# Nanobody mutations at the interface with a STAS domain-containing protein

The target was a STAS domain-containing protein.

Target sequence: MPPADRINLTEVEGVKVVRFHDRQLFDERTVREVAEQIAVSLPNDGSRIKMVLDFSDVSLISSTLLSKLILLQRRVDASHGKMRLCELSPVLQQVFRTSNLDRLFGIDRDLRSALEVLQLV

Starting nanobody, numbered sequentially rather than by an antibody scheme: QLQLVESGGGLVQAGGSMRLSCAASGTIENYLMGWHRQAPGKQRELVARILSKYTYYDDSVKGRFTISRDNTKNTVYLQMNSLKVEDTAVYYCAAEKVSEDDVFEGYIYWGQGTQVTVSS

Folding the sequences together gives this model.
């Protein structure tokens, strides 16, 4: 049975908002497909990428997903854009902290806070 | 170095259909393929992209345009239905090299473009 979409993509005032359909972003196929679906949605026309990754429904992530997020951050930076993560559960916050990734990513409590930061840029 | 050649453009009446093709000089299997367009006096804008089984369409063309690829022919297509005068533009094929390790690579090859003109 083919998976429908791995992500829900919406746009709020020029900001792409990504939510994940999977509760666990852990197995290799799921992570690869999430990354592919994000990639097709990103502009490469010289415009700045502004996006939020909303983890509100996610309970578990893998080191492979973290690696993909690092690469995504680099792509966003290359566009002179900005990416925020939000709605990280306490467990996920600890994963980012333990991996020293909390300094690499912009992390906000919720979607509204993330959108406010992105509107300033 | 990948070369891309678009074809299939021309003049079409509003409401009509047209299919663009983009032939690549090598394998496209590991490329994120796409179509962009540039109307006179406007910036180039993304129209549609395809990687693996996933596609993306700009809201202005969603439901009317379909991107597809044939990896055996190293060709990407854009089927354009219900064409509007606003779709008039030069359409460019684009290929972004991706790898298993980095699907977000930004290096991009462009075709030279094919003119699509939609008359009322």
């Amino acid at each position: 049975m083919p998976p429908a979409d791995r992500i829900n993509l919406t746009e709020v005032e020029g900001v792409k908002v990504v939510r994940f359909h999977d509760r666990q972003l852990f197995d290799e196929r799921t992570v690869r497909e999430v990354a592919e679906q994000i990639a097709v949605s990103l502009p490469n026309d010289g415009s700045r990428i502004k996006m939020v990754l909303d983890f509100s429904d996610v309970s578990l992530i893998s080191s492979t997903l973290l690696s993909k997020l690092i690469l995504l951050q680099r792509r966003v930076d290359a566009s002179h854009g900005k990416m925020r993560l939000c709605e990280l559960s306490p467990v996920l916050q600890q994963v980012f902290r333990t991996s020293n990734l909390d300094r690499l990513f912009g992390i906000d409590r919720d979607l509204r806070s993330a959108l406010e930061v992105l509107q300033l840029v | 170095q990948l070369q891309l050649v678009e074809s299939g453009g021309g003049l079409v009446q509003a409401g009509g259909s047209m299919r663009l093709s983009c032939a690549a000089s090598g394998t496209i299997e590991n490329y994120l393929m796409g179509w962009h367009r540039q109307a006179p006096g406007k910036q180039r804008e993304l129209v549609a992209r395809i990687l693996s089984k996933y596609t993306y369409y700009d809201d202005s063309v969603k439901g009317r345009f379909t991107i597809s690829r044939d990896n055996t022919k190293n060709t990407v297509y854009l089927q354009m239905n219900s064409l509007k005068v606003e779709d008039t533009a030069v359409y460019y094929c684009a290929a972004e090299k991706v790898s298993e390790d980095d699907v977000f690579e930004g290096y991009i090859y462009w075709g030279q473009g094919t003119q699509v003109t939609v008359s009322s």

All structures and effects on binding were computed predictions, not measurements.

## Step 1: p.Ser52Arg/p.Phe104Met

The pair p.Ser52Arg/p.Phe104Met was predicted to impair binding severely and was discarded. Ser52 in CDR2 had only grazed target Glu36, whereas Phe104 in CDR3 had nestled among target Ala35, Ile38, Ala39, Leu42, Leu71, Leu72 and Arg75. The variant could not be placed reliably. Loss of the ring from this largely hydrophobic pocket was a plausible cause, although neither mutation was isolated.

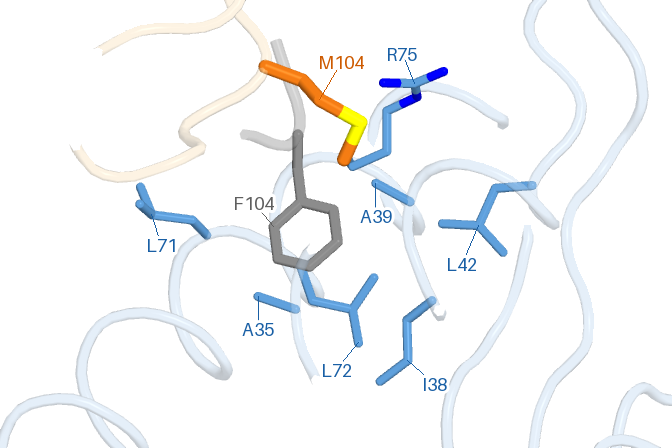
Binder p.Phe104Met is shown with the old side chain in gray, the new in orange and target residues, including Ile38, Leu42 and Leu71, in blue. These views use one predicted model apiece and draw its polar contacts as dashes; the text follows the consensus of the predictions, so the two can differ.

## Step 2: p.Thr55Asn/p.Tyr56Arg

Predicted affinity was far lower with p.Thr55Asn/p.Tyr56Arg in CDR2, and the starting design remained the reference. Binder Thr55 had scarcely reached target Val40, while its neighbour Tyr56 had covered target Leu9, Val40 and Ser41. Arginine may have suited this mostly nonpolar patch poorly, but no dependable complex emerged.

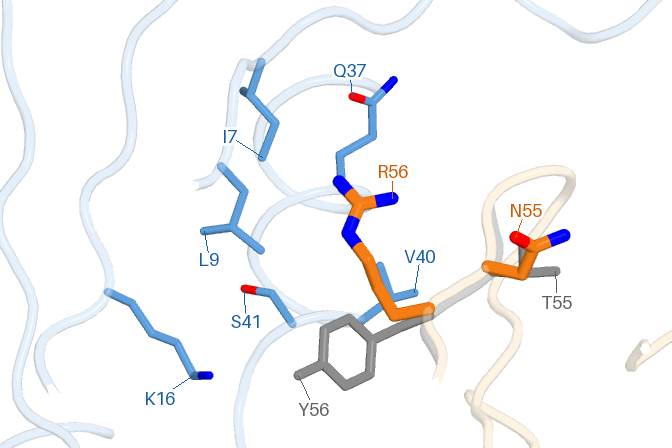
Binder p.Thr55Asn/p.Tyr56Arg is shown near target Leu9, Lys16, Val40 and Ser41.

## Step 3: p.Asp102Asn

The CDR3 mutation p.Asp102Asn was predicted to improve binding and entered the reference. Both side chains rested against target Leu71, where a neutral amide was probably easier to accommodate than a charge. The backbone of binder Phe104 gained a hydrogen bond to target Arg75, and packing against target Asn44 passed from binder Glu96 to binder Arg49.

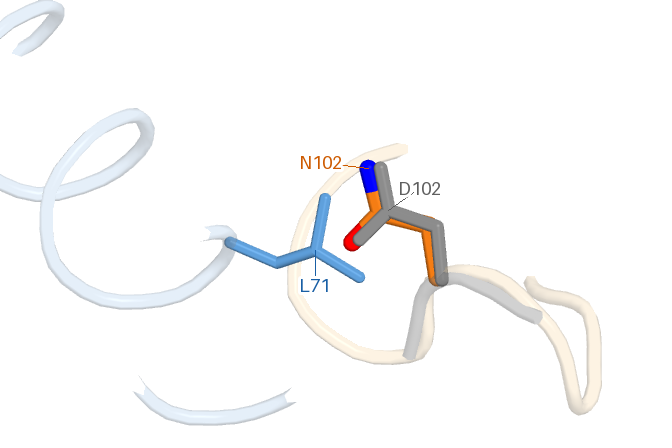
Binder p.Asp102Asn is shown beside target Leu71.

## Step 4: p.Arg49Tyr/p.Tyr54Val

The CDR2 variant p.Arg49Tyr/p.Tyr54Val ranked far worse than the new reference. Binder Arg49 had hydrogen-bonded to the target's Leu42 backbone and touched its Val40 and Asn44. Binder Tyr54 had lain along target Glu33, Glu36, Gln37 and Val40, hydrogen-bonding to Glu33. Either loss could have mattered, and the variant's orientation was uncertain.

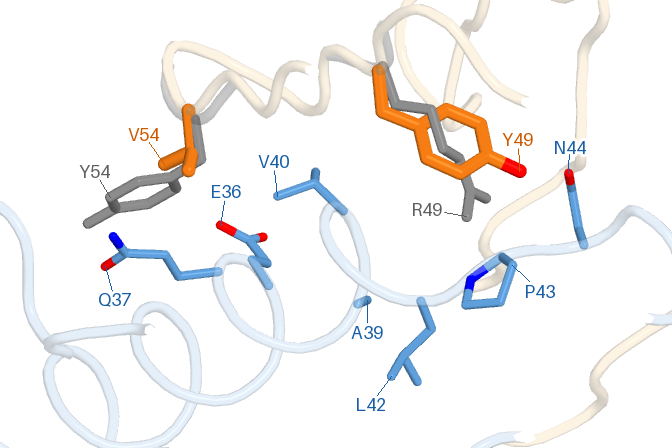
Binder p.Arg49Tyr/p.Tyr54Val is overlaid on the reference pose, with target Glu36, Gln37, Val40 and Leu42.

## Step 5: p.Tyr54Phe/p.Glu96Asp

Predicted binding was essentially unchanged by p.Tyr54Phe/p.Glu96Asp, which was not adopted. Binder Phe54 lost the hydrogen bond to target Glu33 but kept the ring's packing and added target Arg6. In CDR3, the shorter Asp96 gave up a hydrogen bond to target Asn44. Both bonds appeared dispensable, unless the added packing offset their loss.

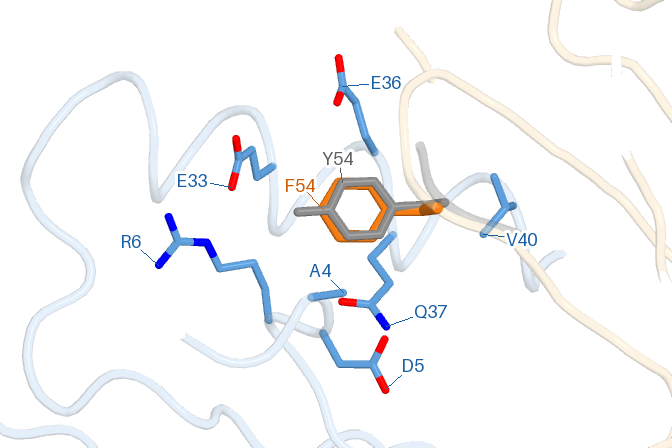
Binder p.Tyr54Phe is shown with target Arg6, Glu33, Glu36, Gln37 and Val40.

## Step 6: p.Ser52His/p.Val103Tyr

Together, p.Ser52His/p.Val103Tyr were predicted to weaken binding and were rejected. Both new side chains hydrogen-bonded to target Glu36, but Tyr103 in CDR3 lacked valine's contact with target Ala39. Binder Lys53 also lost its salt bridge to target Glu33, and binder Phe104 its backbone bond to target Arg75. The added bulk may have displaced the loops.

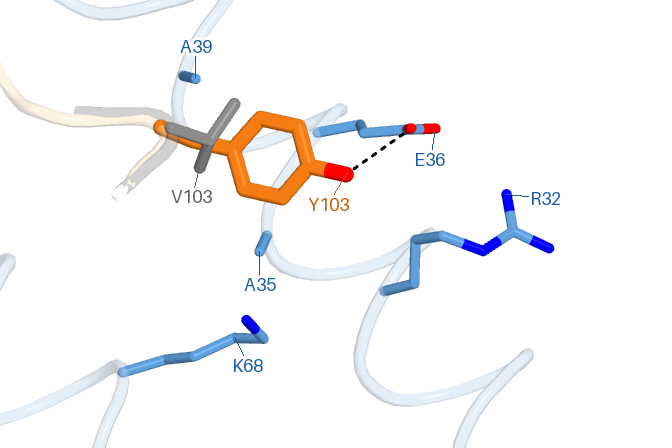
Binder p.Val103Tyr is shown against target Ala35, Glu36 and Ala39.

## Step 7: p.Arg49Trp

On its own, p.Arg49Trp greatly reduced predicted binding. No credible binding arrangement was obtained. The rigid indole presumably could not mimic the slender arginine, which had donated a hydrogen bond to the backbone of target Leu42.

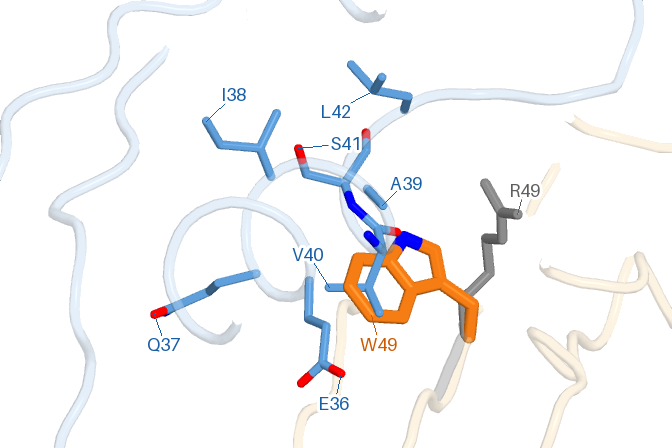
Binder p.Arg49Trp is superimposed on the reference pose near target Ala39, Val40 and Leu42.

## Step 8: p.Tyr56Ala/p.Asn102Asp

The combination p.Tyr56Ala/p.Asn102Asp ranked far worse. In the reference, binder Tyr56 covered target Leu9, Val40 and Ser41 and also hydrogen-bonded to target Lys16, whereas alanine reached only Val40. Binder Asp102 still touched target Leu71 but reversed the favourable step 3, so both mutations probably contributed.

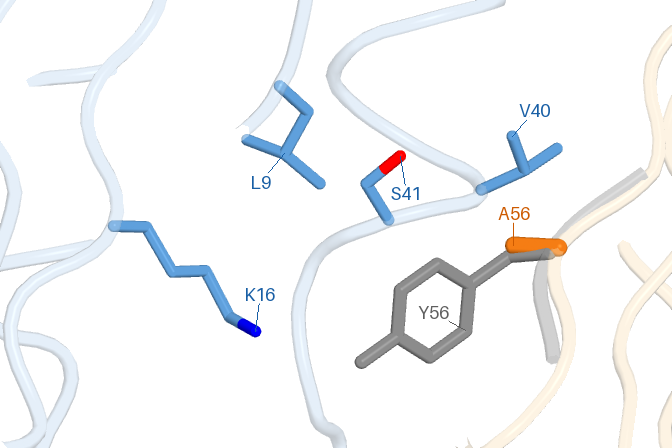
Binder p.Tyr56Ala is shown with target Leu9, Lys16, Val40 and Ser41.

## Step 9: p.Val103Trp

The single mutation p.Val103Trp was predicted to weaken binding sharply. Tryptophan stayed against target Ala35 and Ala39 but exchanged target Glu36 for Lys68. Binder Asn102 came away from target Leu71, and binder Arg49 from target Asn44. As in step 6, a large ring seemed to fit poorly against this helix.

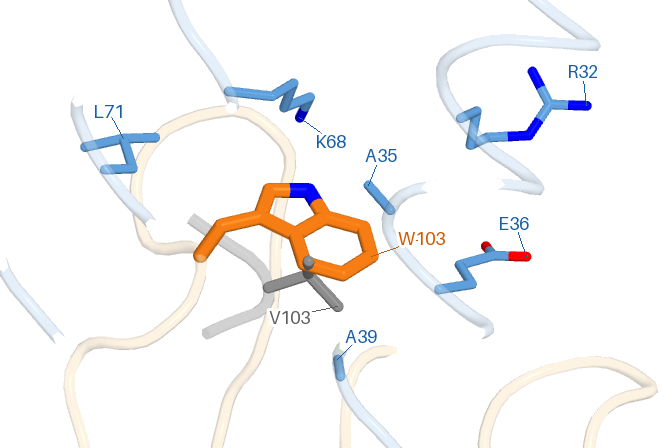
Binder p.Val103Trp is shown among target Ala35, Ala39, Lys68 and Leu71.

## Step 10: p.Tyr56Gly/p.Asn102Ser

With p.Tyr56Gly/p.Asn102Ser, predicted affinity was much lower. Glycine removed the binder ring that had covered target Leu9, Val40 and Ser41, and serine shortened the side chain beside target Leu71. Lost packing and a looser CDR2 were possible causes, but the modelled complex was too uncertain to interpret.

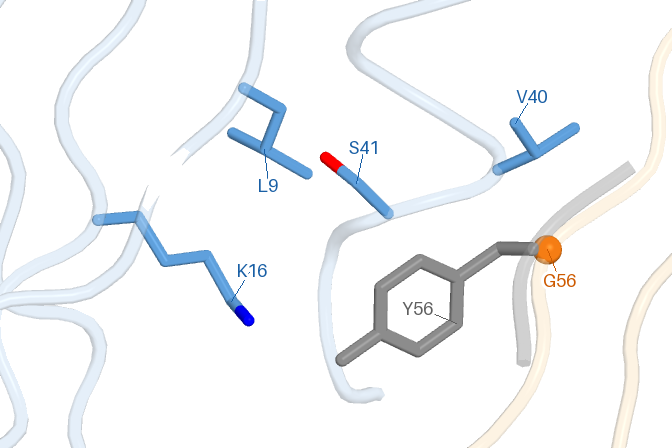
Binder p.Tyr56Gly is shown facing target Leu9, Lys16, Val40 and Ser41.

## Step 11: p.Tyr54Arg/p.Phe104Tyr

Predicted binding was strongly reduced by p.Tyr54Arg/p.Phe104Tyr. The binder found no well-defined position. Arginine removed the ring lying along target Glu33 to Val40, while tyrosine would have brought a hydroxyl into the pocket around target Leu42, Leu71 and Leu72. Burying that polar group may have been costly, although the effects could not be separated.

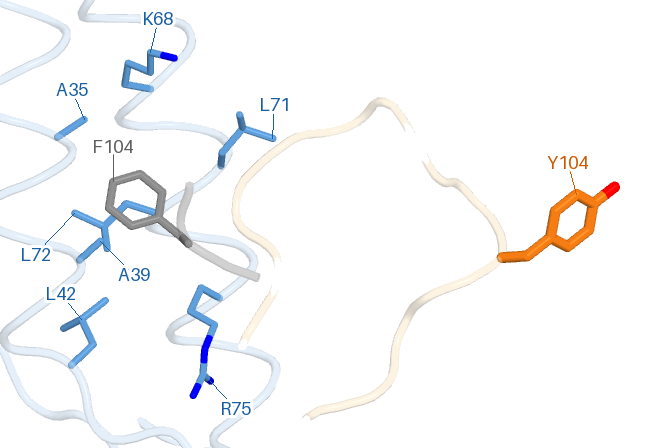
Binder p.Phe104Tyr is laid onto the reference pose, with target Leu42, Leu71, Leu72 and Arg75.

## Step 12: p.Lys53Phe

The CDR2 mutation p.Lys53Phe ranked about level with the reference and was not kept. Lysine had formed a salt bridge with target Glu33 while sitting near the like charge of target Arg29. Phenylalanine instead leaned on target Pro2 and Pro3, and binder Phe53's neighbour Tyr54 also reached Pro3. Mixed electrostatics were apparently traded for packing of similar value.

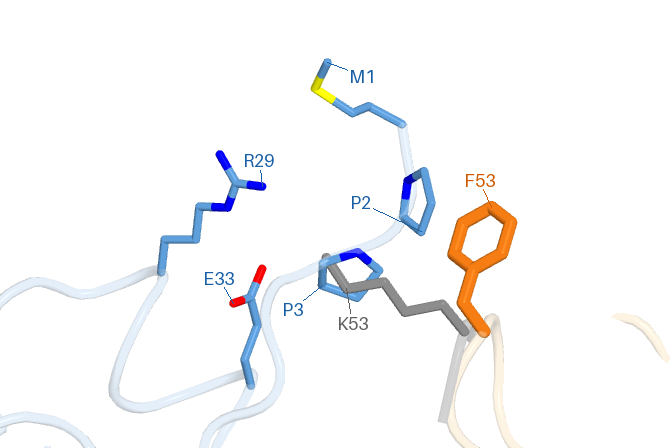
Binder p.Lys53Phe is shown with target Pro2, Pro3, Arg29 and Glu33.

## Step 13: p.Arg49Asn/p.Tyr56Trp

The pair p.Arg49Asn/p.Tyr56Trp was predicted to impair binding greatly. Binder Asn49 hydrogen-bonded to the target backbone at Val40 and Leu42, and binder Trp56 preserved tyrosine's packing but not its bond to target Lys16. Nearby contacts shifted, and binder Lys53 lost its salt bridge. These modest changes did not fully explain so large a decline.

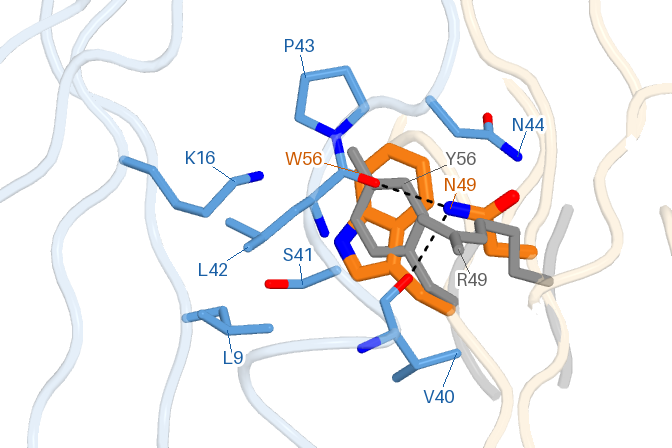
Binder p.Arg49Asn/p.Tyr56Trp is shown near target Leu9, Lys16, Val40 and Leu42.

## Step 14: p.Tyr56Leu/p.Glu105Val

The variant p.Tyr56Leu/p.Glu105Val ranked far worse, leaving the step 3 design as the reference. Binder Leu56 retained target Val40 but lost Leu9, Ser41 and Lys16. In CDR3, Glu105 had only brushed target Arg75, and valine made no persistent contact. Position 56 was therefore the likelier cause.

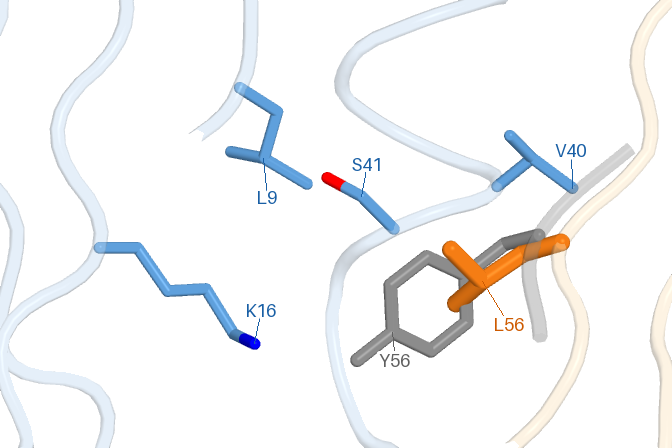
Binder p.Tyr56Leu is shown beside target Leu9, Lys16, Val40 and Ser41.

## Step 15: p.Val103Pro/p.Ile108Thr

In CDR3, p.Val103Pro/p.Ile108Thr was predicted to strengthen binding, and both mutations joined the reference. Binder Pro103 touched only target Ala35, while binder Thr108 replaced nonpolar packing against target Asn44 with a hydrogen bond. Binder Glu100 reached target Arg32, although binder His36 and Arg49 lost contact with Asn44. Proline may have stiffened the loop, or threonine may have better matched its polar partner.

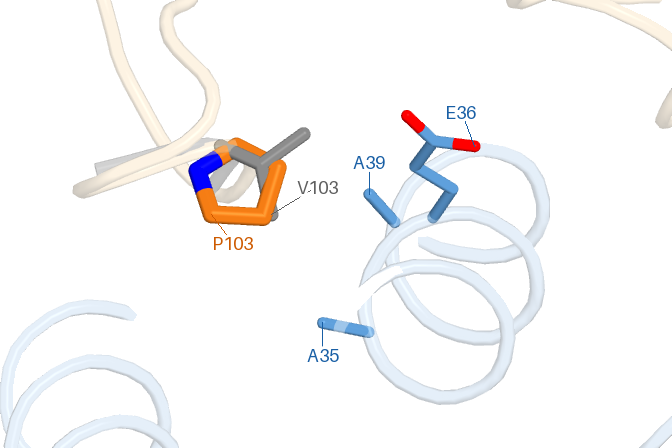
Binder p.Val103Pro is shown with target Ala35, Glu36 and Ala39.

## Step 16: p.Tyr54Phe/p.Glu96Gln

Predicted affinity was higher with p.Tyr54Phe/p.Glu96Gln, which was retained. Binder Tyr54 no longer hydrogen-bonded to target Glu33 in this reference, and phenylalanine kept its packing while adding target Arg6. Binder Gln96, like the glutamate, only skimmed target Asn44. The contrast with step 5 could have reflected charge removal at position 96 or the altered CDR3, but the contacts did not settle this.

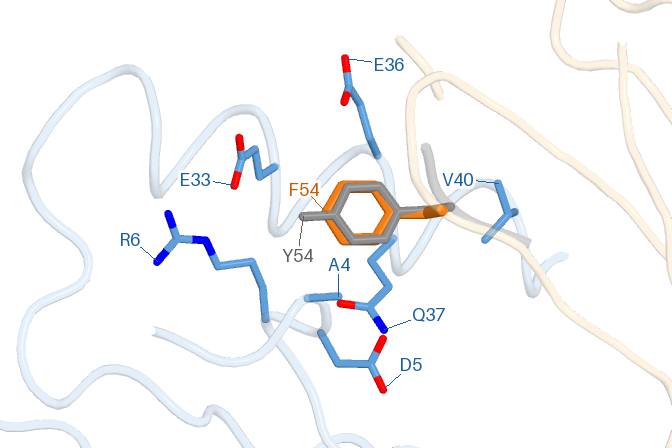
Binder p.Tyr54Phe is shown alongside target Arg6, Glu33, Gln37 and Val40.

## Final design: p.Tyr54Phe/p.Glu96Gln/p.Asp102Asn/p.Val103Pro/p.Ile108Thr

The best design combined steps 3, 15 and 16. It ranked far better than the starting nanobody, and its interface was predicted with confidence.

Final sequence: QLQLVESGGGLVQAGGSMRLSCAASGTIENYLMGWHRQAPGKQRELVARILSKFTYYDDSVKGRFTISRDNTKNTVYLQMNSLKVEDTAVYYCAAQKVSEDNPFEGYTYWGQGTQVTVSS

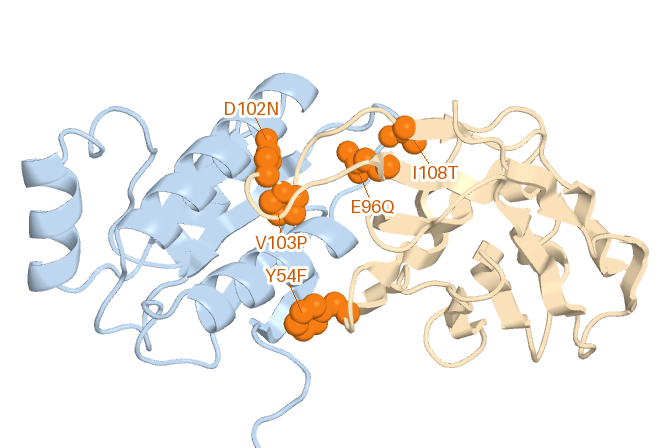
The final complex is shown with the target in pale blue, the binder in pale orange and the mutated side chains as orange spheres.

The predictions favoured an interface built on binder Phe104 in the hydrophobic pocket between the target helices, binder Arg49 at the target Leu42 backbone, and binder Tyr56 across target Leu9, Val40 and Ser41. They also favoured phenylalanine or tyrosine at binder position 54, along the helix bearing target Gln37. Of these four positions, only 49 was mutated alone.

Around this core, the predictions favoured compact, neutral binder residues: Asn102 beside target Leu71, Pro103 on target Ala35 together with Thr108 at target Asn44, and Gln96 in combination with Phe54. Binder position 53 tolerated either lysine or phenylalanine. The changes to avoid were replacement of binder Arg49, Tyr56 or Phe104, loss of the ring at 54, and large aromatic residues at 103, even where new hydrogen bonds formed.